Shaping a nanobody against chitinase-3-like protein 1

The target is chitinase-3-like protein 1 from Spiruromorpha, possibly just one domain of it. The site combines loops, some bearing tryptophans, with a neighbouring helix.

Target sequence: MHFHFKGEGKFLPENIPNGLCTHILYAFAKVDELGDSKPFEWNDEDTEWSKGMYSAVTKLRETNPGLKVLLSYGGYNFGSAIFTGIAKSAQKTERFIKSAIAFLRKNNFDGFDLDWEYPVGVAEEHAKLVEAMKTAFVEEAKTSGKQRLLLTAAVSAGKGTIDGSYNV

Starting nanobody: EVQLAESGGGLVEPGGSLRLSCAASGRISDFDTMGWGRQAPGKQRELVATIFSNGLAVYVDSVKGRFTISRDNAKNTVYLQMNSLKPEDTAVYYCNAAIRNPDGGGYISWGQGTQVTVSS

Here is the predicted structure of the unmutated complex.
Amino acid sequence: MHFHFKGEGKFLPENIPNGLCTHILYAFAKVDELGDSKPFEWNDEDTEWSKGMYSAVTKLRETNPGLKVLLSYGGYNFGSAIFTGIAKSAQKTERFIKSAIAFLRKNNFDGFDLDWEYPVGVAEEHAKLVEAMKTAFVEEAKTSGKQRLLLTAAVSAGKGTIDGSYNV
Amino acid sequence: EVQLAESGGGLVEPGGSLRLSCAASGRISDFDTMGWGRQAPGKQRELVATIFSNGLAVYVDSVKGRFTISRDNAKNTVYLQMNSLKPEDTAVYYCNAAIRNPDGGGYISWGQGTQVTVSS
């Protein structure tokens, strides 16, 4: 069972029964046009004086054995333009992946959820980005000795995306 | 700007209990957090606990199992129940709120503090 969870709202998991969820997809992180990961809100990350929302959601693993907590990038309001620009540039792709890995490890997430809404007309670029991320996560696990970062991706329901994805 | 007022401090024997309260003036949104810090004589202020709008709480290791933070959203009030108090818990306890600005960013508001003294 997967649970999508926005850090801005009342979707924090006070209502999740212990042992019923295997994954939480926590929304969101931002990414800029150069590929650098950023917190969505200033108080998502810990400060000197308060624990942030990223700590709060990842701490749920202490009371939910086996739970994986992934950080979701994108969403409807974020749109497609920055992802498209990243995916079309090898330099930005490399920078994005390195920044995302560092951000996930810093904030103790188990993985990355790509919520690109929507890769219409760019199915090949979407697939290449996902494959590059998968490859990098495998290599990072070998280098760090840590459990491999998980990768999930939202499937677009748009007609062009469905046709393009399966025909290429 | 959110204002915070603490109460409930006092003198207590080791092993005793105290309950601190912090009332906020102004609206605390679902995206804001509240918490407690403390400052012992001659020491720097340190984080104690943070509580989120949904009641999820995070503690520093030194108080886990002894302190409980809670909140009453209808009263805009946060509480710190302190049990099994030790002399090393002696400090001025400060309430805080991490407030999100509508246009992005935010600030931390602090109360004036309430003294807790644990002594025989």
């Amino acid at each position: 069972m997967h649970f999508h969870f926005k850090g801005e709202g009342k979707f924090l998991p006070e209502n999740i029964p212990n042992g019923l969820c295997t994954h939480i997809l926590y929304a969101f992180a931002k990414v800029d046009e150069l590929g650098d990961s950023k917190p969505f809100e200033w108080n998502d990350e810990d400060t000197e004086w308060s624990k942030g929302m990223y700590s709060a959601v990842t701490k749920l693993r202490e009371t939910n054995p086996g739970l994986k907590v992934l950080l979701s990038y994108g969403g409807y309001n974020f749109g497609s333009a920055i992802f498209t620009g990243i995916a079309k540039s090898a330099q930005k792709t490399e920078r994005f992946i390195k920044s995302a890995i560092a951000f996930l490890r810093k904030n103790n997430f188990d993985g990355f959820d790509l919520d690109w809404e929507y890769p219409v007309g760019v199915a090949e670029e979407h697939a290449k980005l996902v494959e590059a991320m998968k490859t990098a996560f495998v290599e990072e696990a070998k280098t760090s000795g840590k459990q491999r970062l998980l990768l999930t991706a939202a499937v677009s329901a748009g007609k062009g995306t469905i046709d393009g994805s399966y025909n290429v | 700007e959110v204002q915070l007022a603490e109460s409930g401090g006092g003198l207590v024997e080791p092993g005793g209990s105290l309950r601190l309260s912090c009332a906020a003036s102004g609206r605390i949104s679902d995206f804001d957090t509240m918490g407690w810090g403390r400052q012992a004589p001659g020491k720097q202020r340190e984080l104690v606990a943070t509580i989120f709008s949904n009641g999820l709480a995070v503690y520093v290791d030194s108080v886990k199992g002894r302190f409980t933070i809670s909140r009453d959203n209808a009263k805009n009030t946060v509480y710190l129940q302190m049990n099994s108090l030790k002399p090393e818990d002696t400090a001025v306890y400060y309430c805080n709120a991490a407030i999100r600005n509508p246009d992005g960013g935010g600030y931390i508001s602090w109360g004036q503090g309430t003294q807790v003294t644990v002594s025989s």

Every structure and binding effect here is computed, not measured. Numbering runs sequentially along each chain, without an antibody scheme. Changes are always in the binder, and each mutant is compared with the baseline, the best design so far.

At the start, the binder's CDR3 lies against target E41 and W42, its CDR2 follows target K51 to K59, and its framework covers target W49.

Do T33V, T50R, G105L and G106S together help or hurt? They hurt predicted binding, and the mutant has no reliable pose. In the baseline, binder T50 hydrogen-bonds to the backbone of target K51, and the backbone of binder G105 bonds to target W42. Larger residues may crowd either spot.

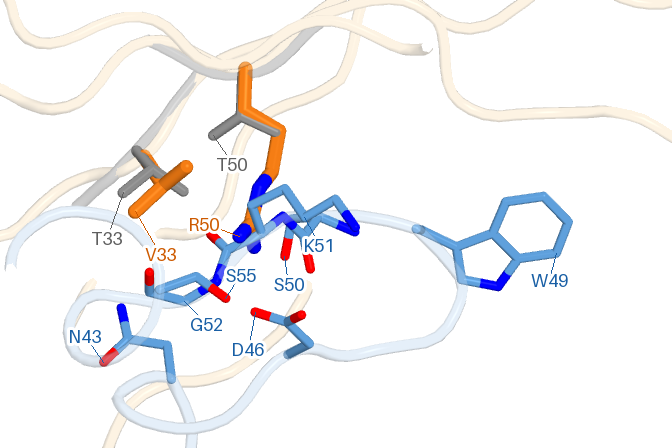
T50R and T33V laid onto the earlier pose near target N43, S50 and K51, with old side chains gray, new ones orange and target residues blue. These views use one predicted model apiece and draw its polar contacts as dashes; the discussion ignores those that don't recur across predictions.

In what direction, if any, does G105L alone move binding? Downward in the model, again without a dependable pose. Glycine allows backbone shapes that leucine resists, and the bond to target W42 may need one.

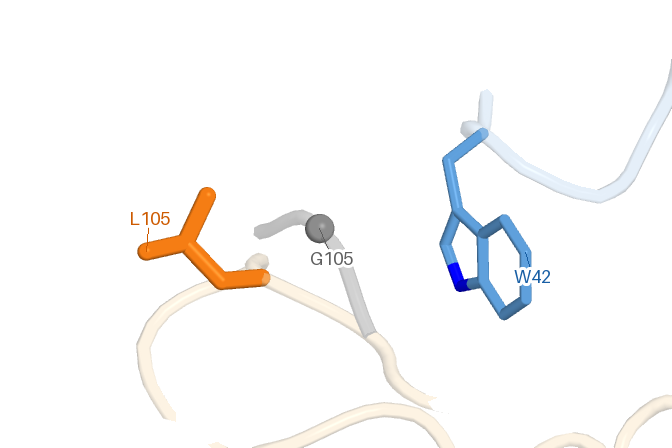
G105L laid onto the earlier pose beside target W42.

What do F52Y, N54R, A98Q and R100D do to binding? They are predicted to impair it, leaving the pose uncertain. Binder F52 normally rests on target G52, M53 and A56, and binder A98 on target W42. Binder R100 forms a salt bridge with target E41, which aspartate would repel, though no single change can be blamed.

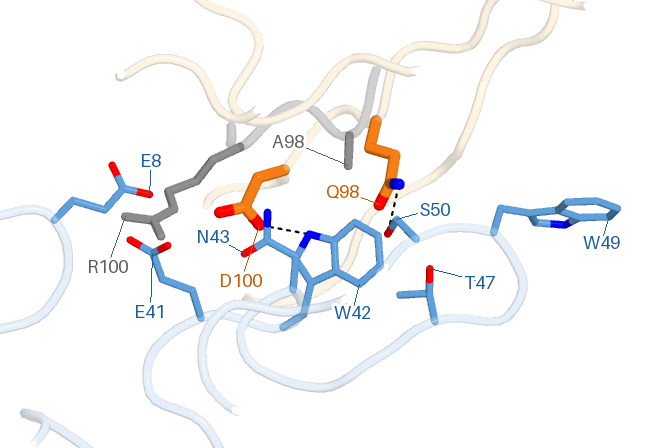
R100D and A98Q near target E41, W42 and N43.

Is A98T beneficial, detrimental or neutral? Detrimental, by prediction, with no trustworthy pose. The alanine sits against target W42, and there may be no room for a branched side chain.

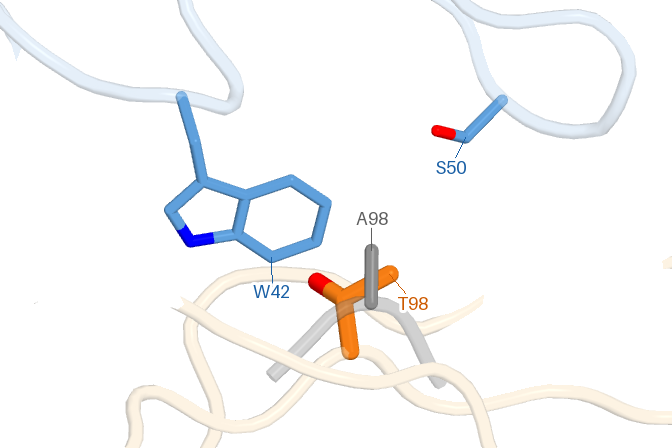
A98T near target W42 and S50.

Does T50N help or hurt? It helps predicted binding and becomes the baseline. The small, polar asparagine keeps the bond to the target K51 backbone and also nestles against target S50. Elsewhere, binder T33 bonds to target N43 and binder K64 pairs with target E62, while two CDR3 hydrogen bonds disappear. The gain may come from this wider resettling.

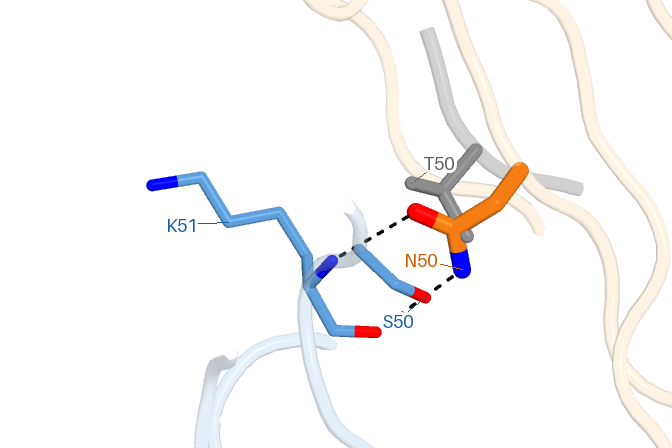
T50N beside target S50 and K51.

Which way do T33Q, N50T, I99K and G106P move binding? Upward in the model, and all are carried forward, restoring threonine at binder position 50. The longer Q33 keeps the bond to target N43, adds one to target S50 and leans on target W42. Binder P106 and D32 also settle against that tryptophan, while K99, like the isoleucine before it, only grazes it. Fuller burial of the ring plausibly explains the gain.

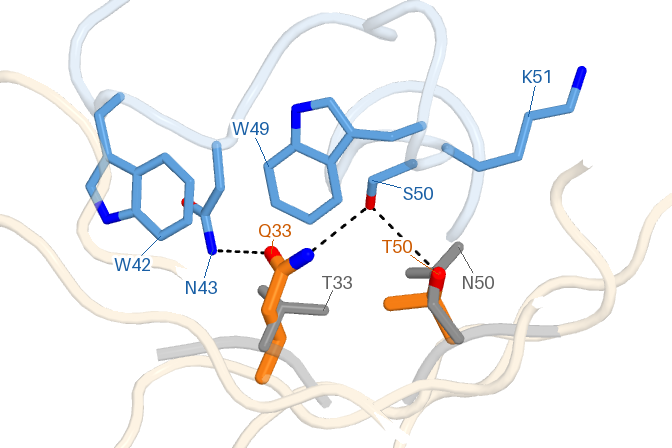
T33Q and N50T near target W42, N43, S50 and K51.

What does R100K do to binding? It leaves predicted binding about unchanged, so the baseline stands. Both long, positive side chains lie against target W42 and seem interchangeable here.

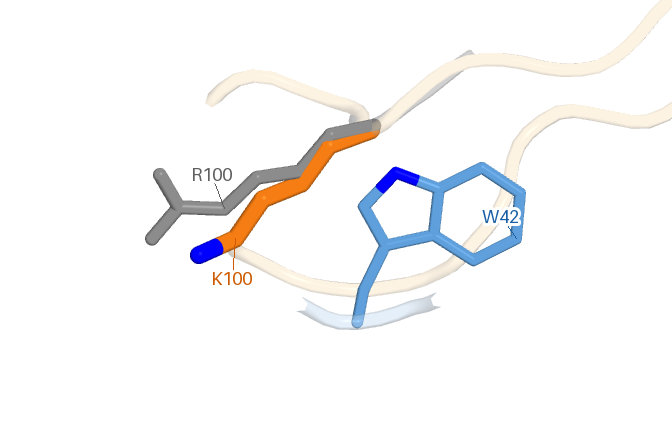
R100K beside target W42.

Are Q33T, K99T, R100K and P106G together beneficial, detrimental or neutral? Detrimental, by prediction. Binder K100 gains a salt bridge with target E41, but T33 and G106 give up their packing on target W42, and T33 loses the bonds to target N43 and S50. One charge pair apparently cannot repay those losses.

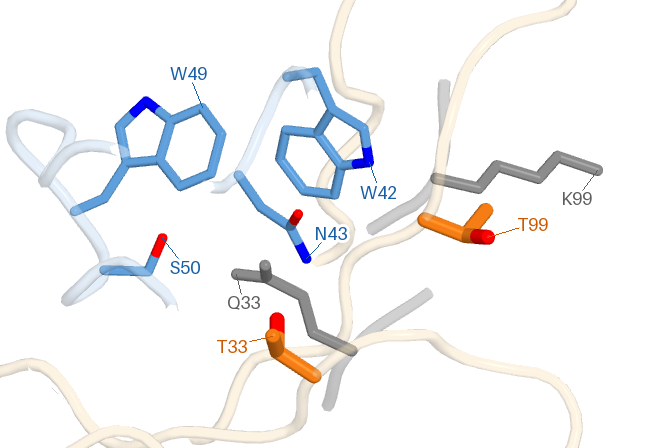
Q33T and K99T near target W42, N43 and S50.

Do G55T, N101G and I108V help or hurt? They help predicted binding and form the new baseline. Where glycine only brushed target E14, binder T55 packs against it and bonds to its backbone. Binder V108 covers target W49 as isoleucine did, and position 101 makes no lasting contact either way. T55 is the likeliest contributor, but is not tested alone.

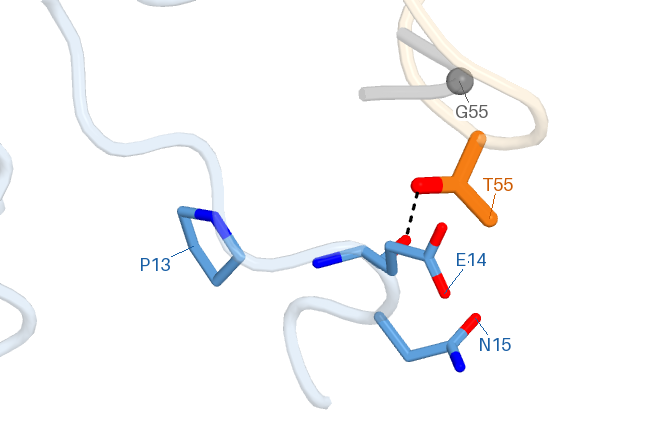
G55T near target P13, E14 and N15, with the old binder laid onto the new pose.

In what direction do T50M, A98L and R100Y move binding? Sharply downward in the model, with no reliable pose. Larger side chains replace binder T50, against target K51, and binder A98, against target W42 and W49. Tyrosine also cannot supply the salt bridge that binder R100 now makes with target E41. Crowding and lost charge may both matter.

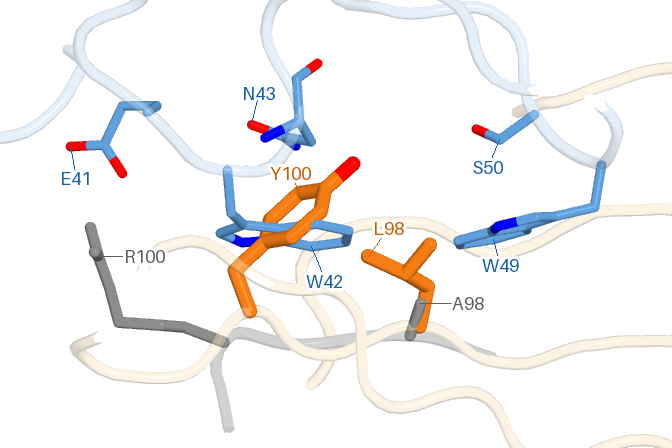
R100Y and A98L laid onto the earlier pose near target E41, W42 and W49.

What does T50W do to binding? It greatly impairs predicted binding. The tryptophan still bonds to the target K51 backbone and adds packing on target S50. However, binder L47 loses target K51, binder L56 loses target M53, and binder T55 loses its bond to target E14. The bulky ring seems to displace its neighbours.

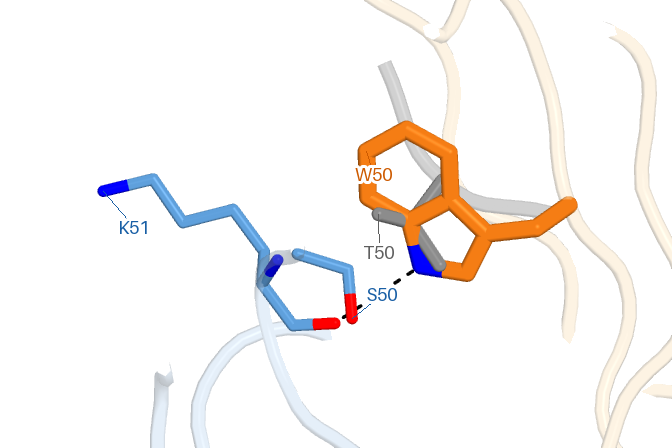
T50W beside target S50 and K51.

Is K99G beneficial, detrimental or neutral? Detrimental, by prediction. Both residues merely skim target W42, so direct contacts do not explain it. Binder T55 loses its bond to target E14, perhaps because a more flexible CDR3 shifts the fit.

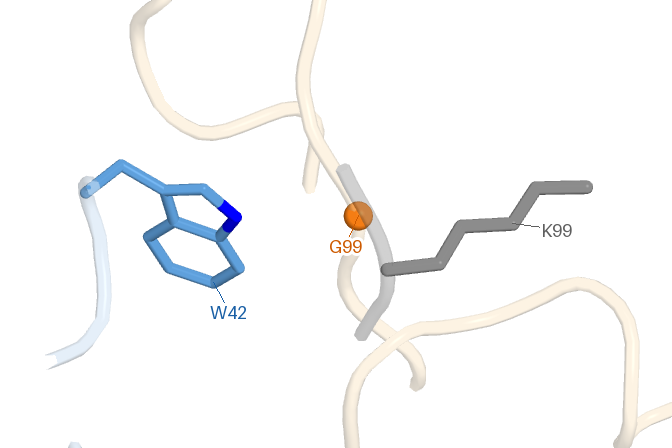
K99G near target W42.

Does Y59V help or hurt? It helps predicted binding and becomes the baseline. Neither side chain makes much contact with target K51, but binder L56 now reaches target V57. The benefit may be indirect, through the seating of CDR2.

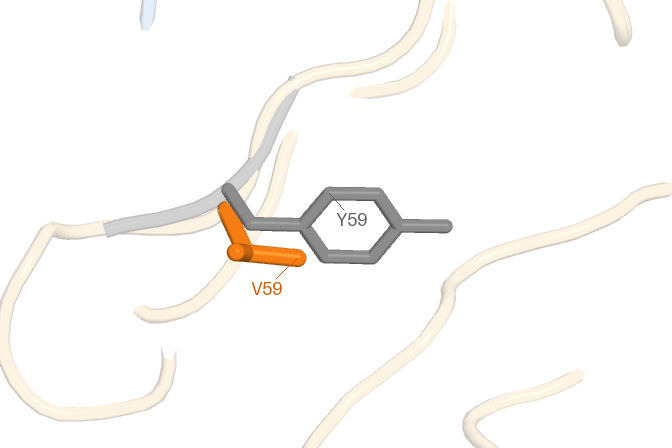
Y59V, with no target residue close enough to be drawn.

Which way do F52V, G104L and P106A move binding? Far downward in the model. Binder V52 keeps target M53 but loses target G52 and A56. Binder L104 adds packing on target E41 and W42, and A106 still touches both target tryptophans, yet binder D32 loses its hydrogen bond to target W42.

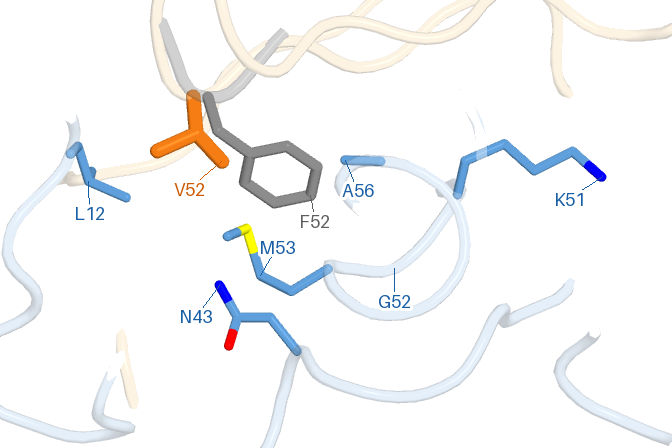
F52V near target G52, M53 and A56.

What does F52V do on its own? It impairs predicted binding, though less severely. Valine again reaches only target M53, and binder L56 slips off target V57. The broad phenylalanine ring seems needed to span this patch, and the two CDR3 changes together presumably deepened the previous loss.

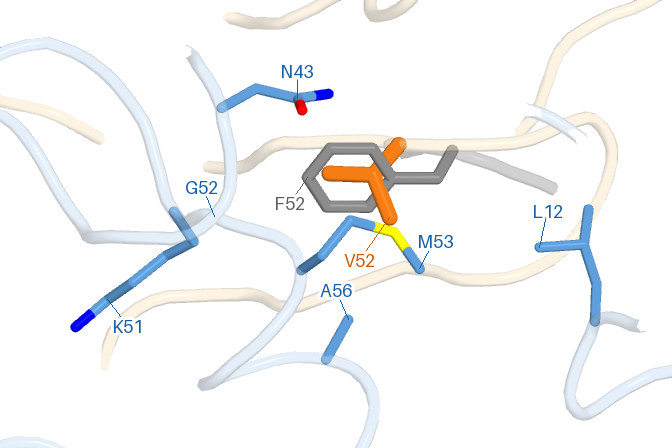
F52V alone near target G52, M53 and A56.

Are T55V, L56N, V58E and K99R together beneficial, detrimental or neutral? Strongly detrimental, by prediction. Binder V55 lacks a hydroxyl and loses the bond to the target E14 backbone. Polar N56 abandons the hydrophobic patch of target F5, A56, V57 and L60, touching target L12 instead. Binder E58 lies against target K51 and K59 without forming a salt bridge, and R99 stays peripheral. The first two losses are plausible causes, but neither is isolated.

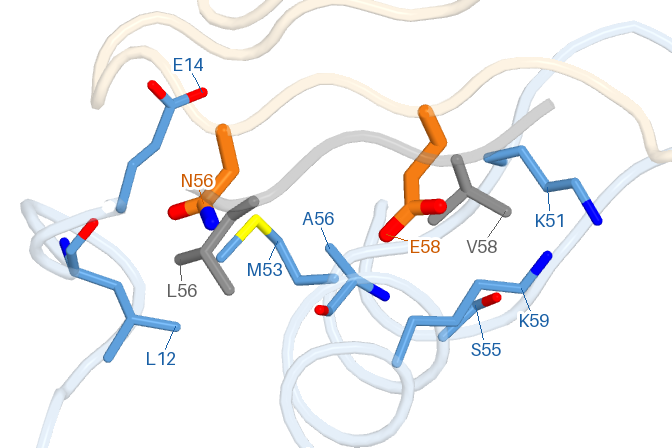
V58E and L56N near target L12, K51, A56 and K59.

The best design carries T33Q, G55T, Y59V, I99K, N101G, G106P and I108V. It has a confidently modelled interface and is predicted to bind far better than the starting nanobody.

Final nanobody: EVQLAESGGGLVEPGGSLRLSCAASGRISDFDQMGWGRQAPGKQRELVATIFSNTLAVVVDSVKGRFTISRDNAKNTVYLQMNSLKPEDTAVYYCNAAKRGPDGGPYVSWGQGTQVTVSS

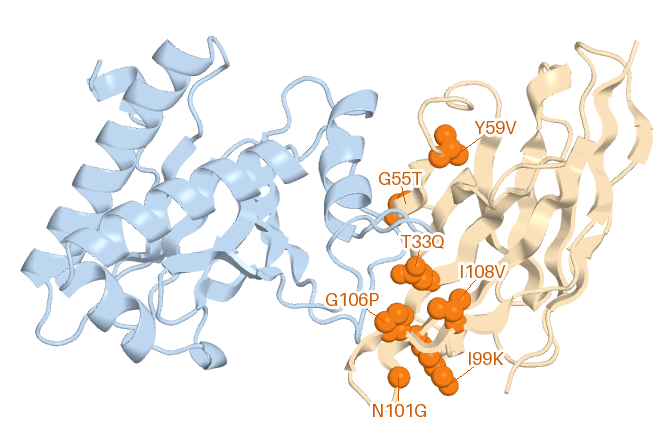
The whole final complex, with the target pale blue, the binder pale orange and side chains that differ from the start as orange spheres.

The predictions favor a binder that surrounds the target's two tryptophans. Binder D32, Q33, R100 and P106 enclose target W42, while binder L47, A98, P106, V108 and W110 cover target W49. Along the target helix, they favor an aromatic ring at binder position 52 and hydrophobic side chains at 56 and 58.

Hydrogen bonds come from glutamine at binder position 33, reaching target N43 and S50, and from small polar residues at 50 and 55, reaching the backbones of target K51 and E14. Positive side chains at binder positions 100 and 64 complement target E41 and E62. Away from close contact, valine is preferred to tyrosine at binder position 59.

The predictions argue against bulk at binder positions 50, 98 and 105, a small side chain at 52 and glycine at 99. Less certainly, they also discourage a polar residue at 56 and the loss of positive charge at 100.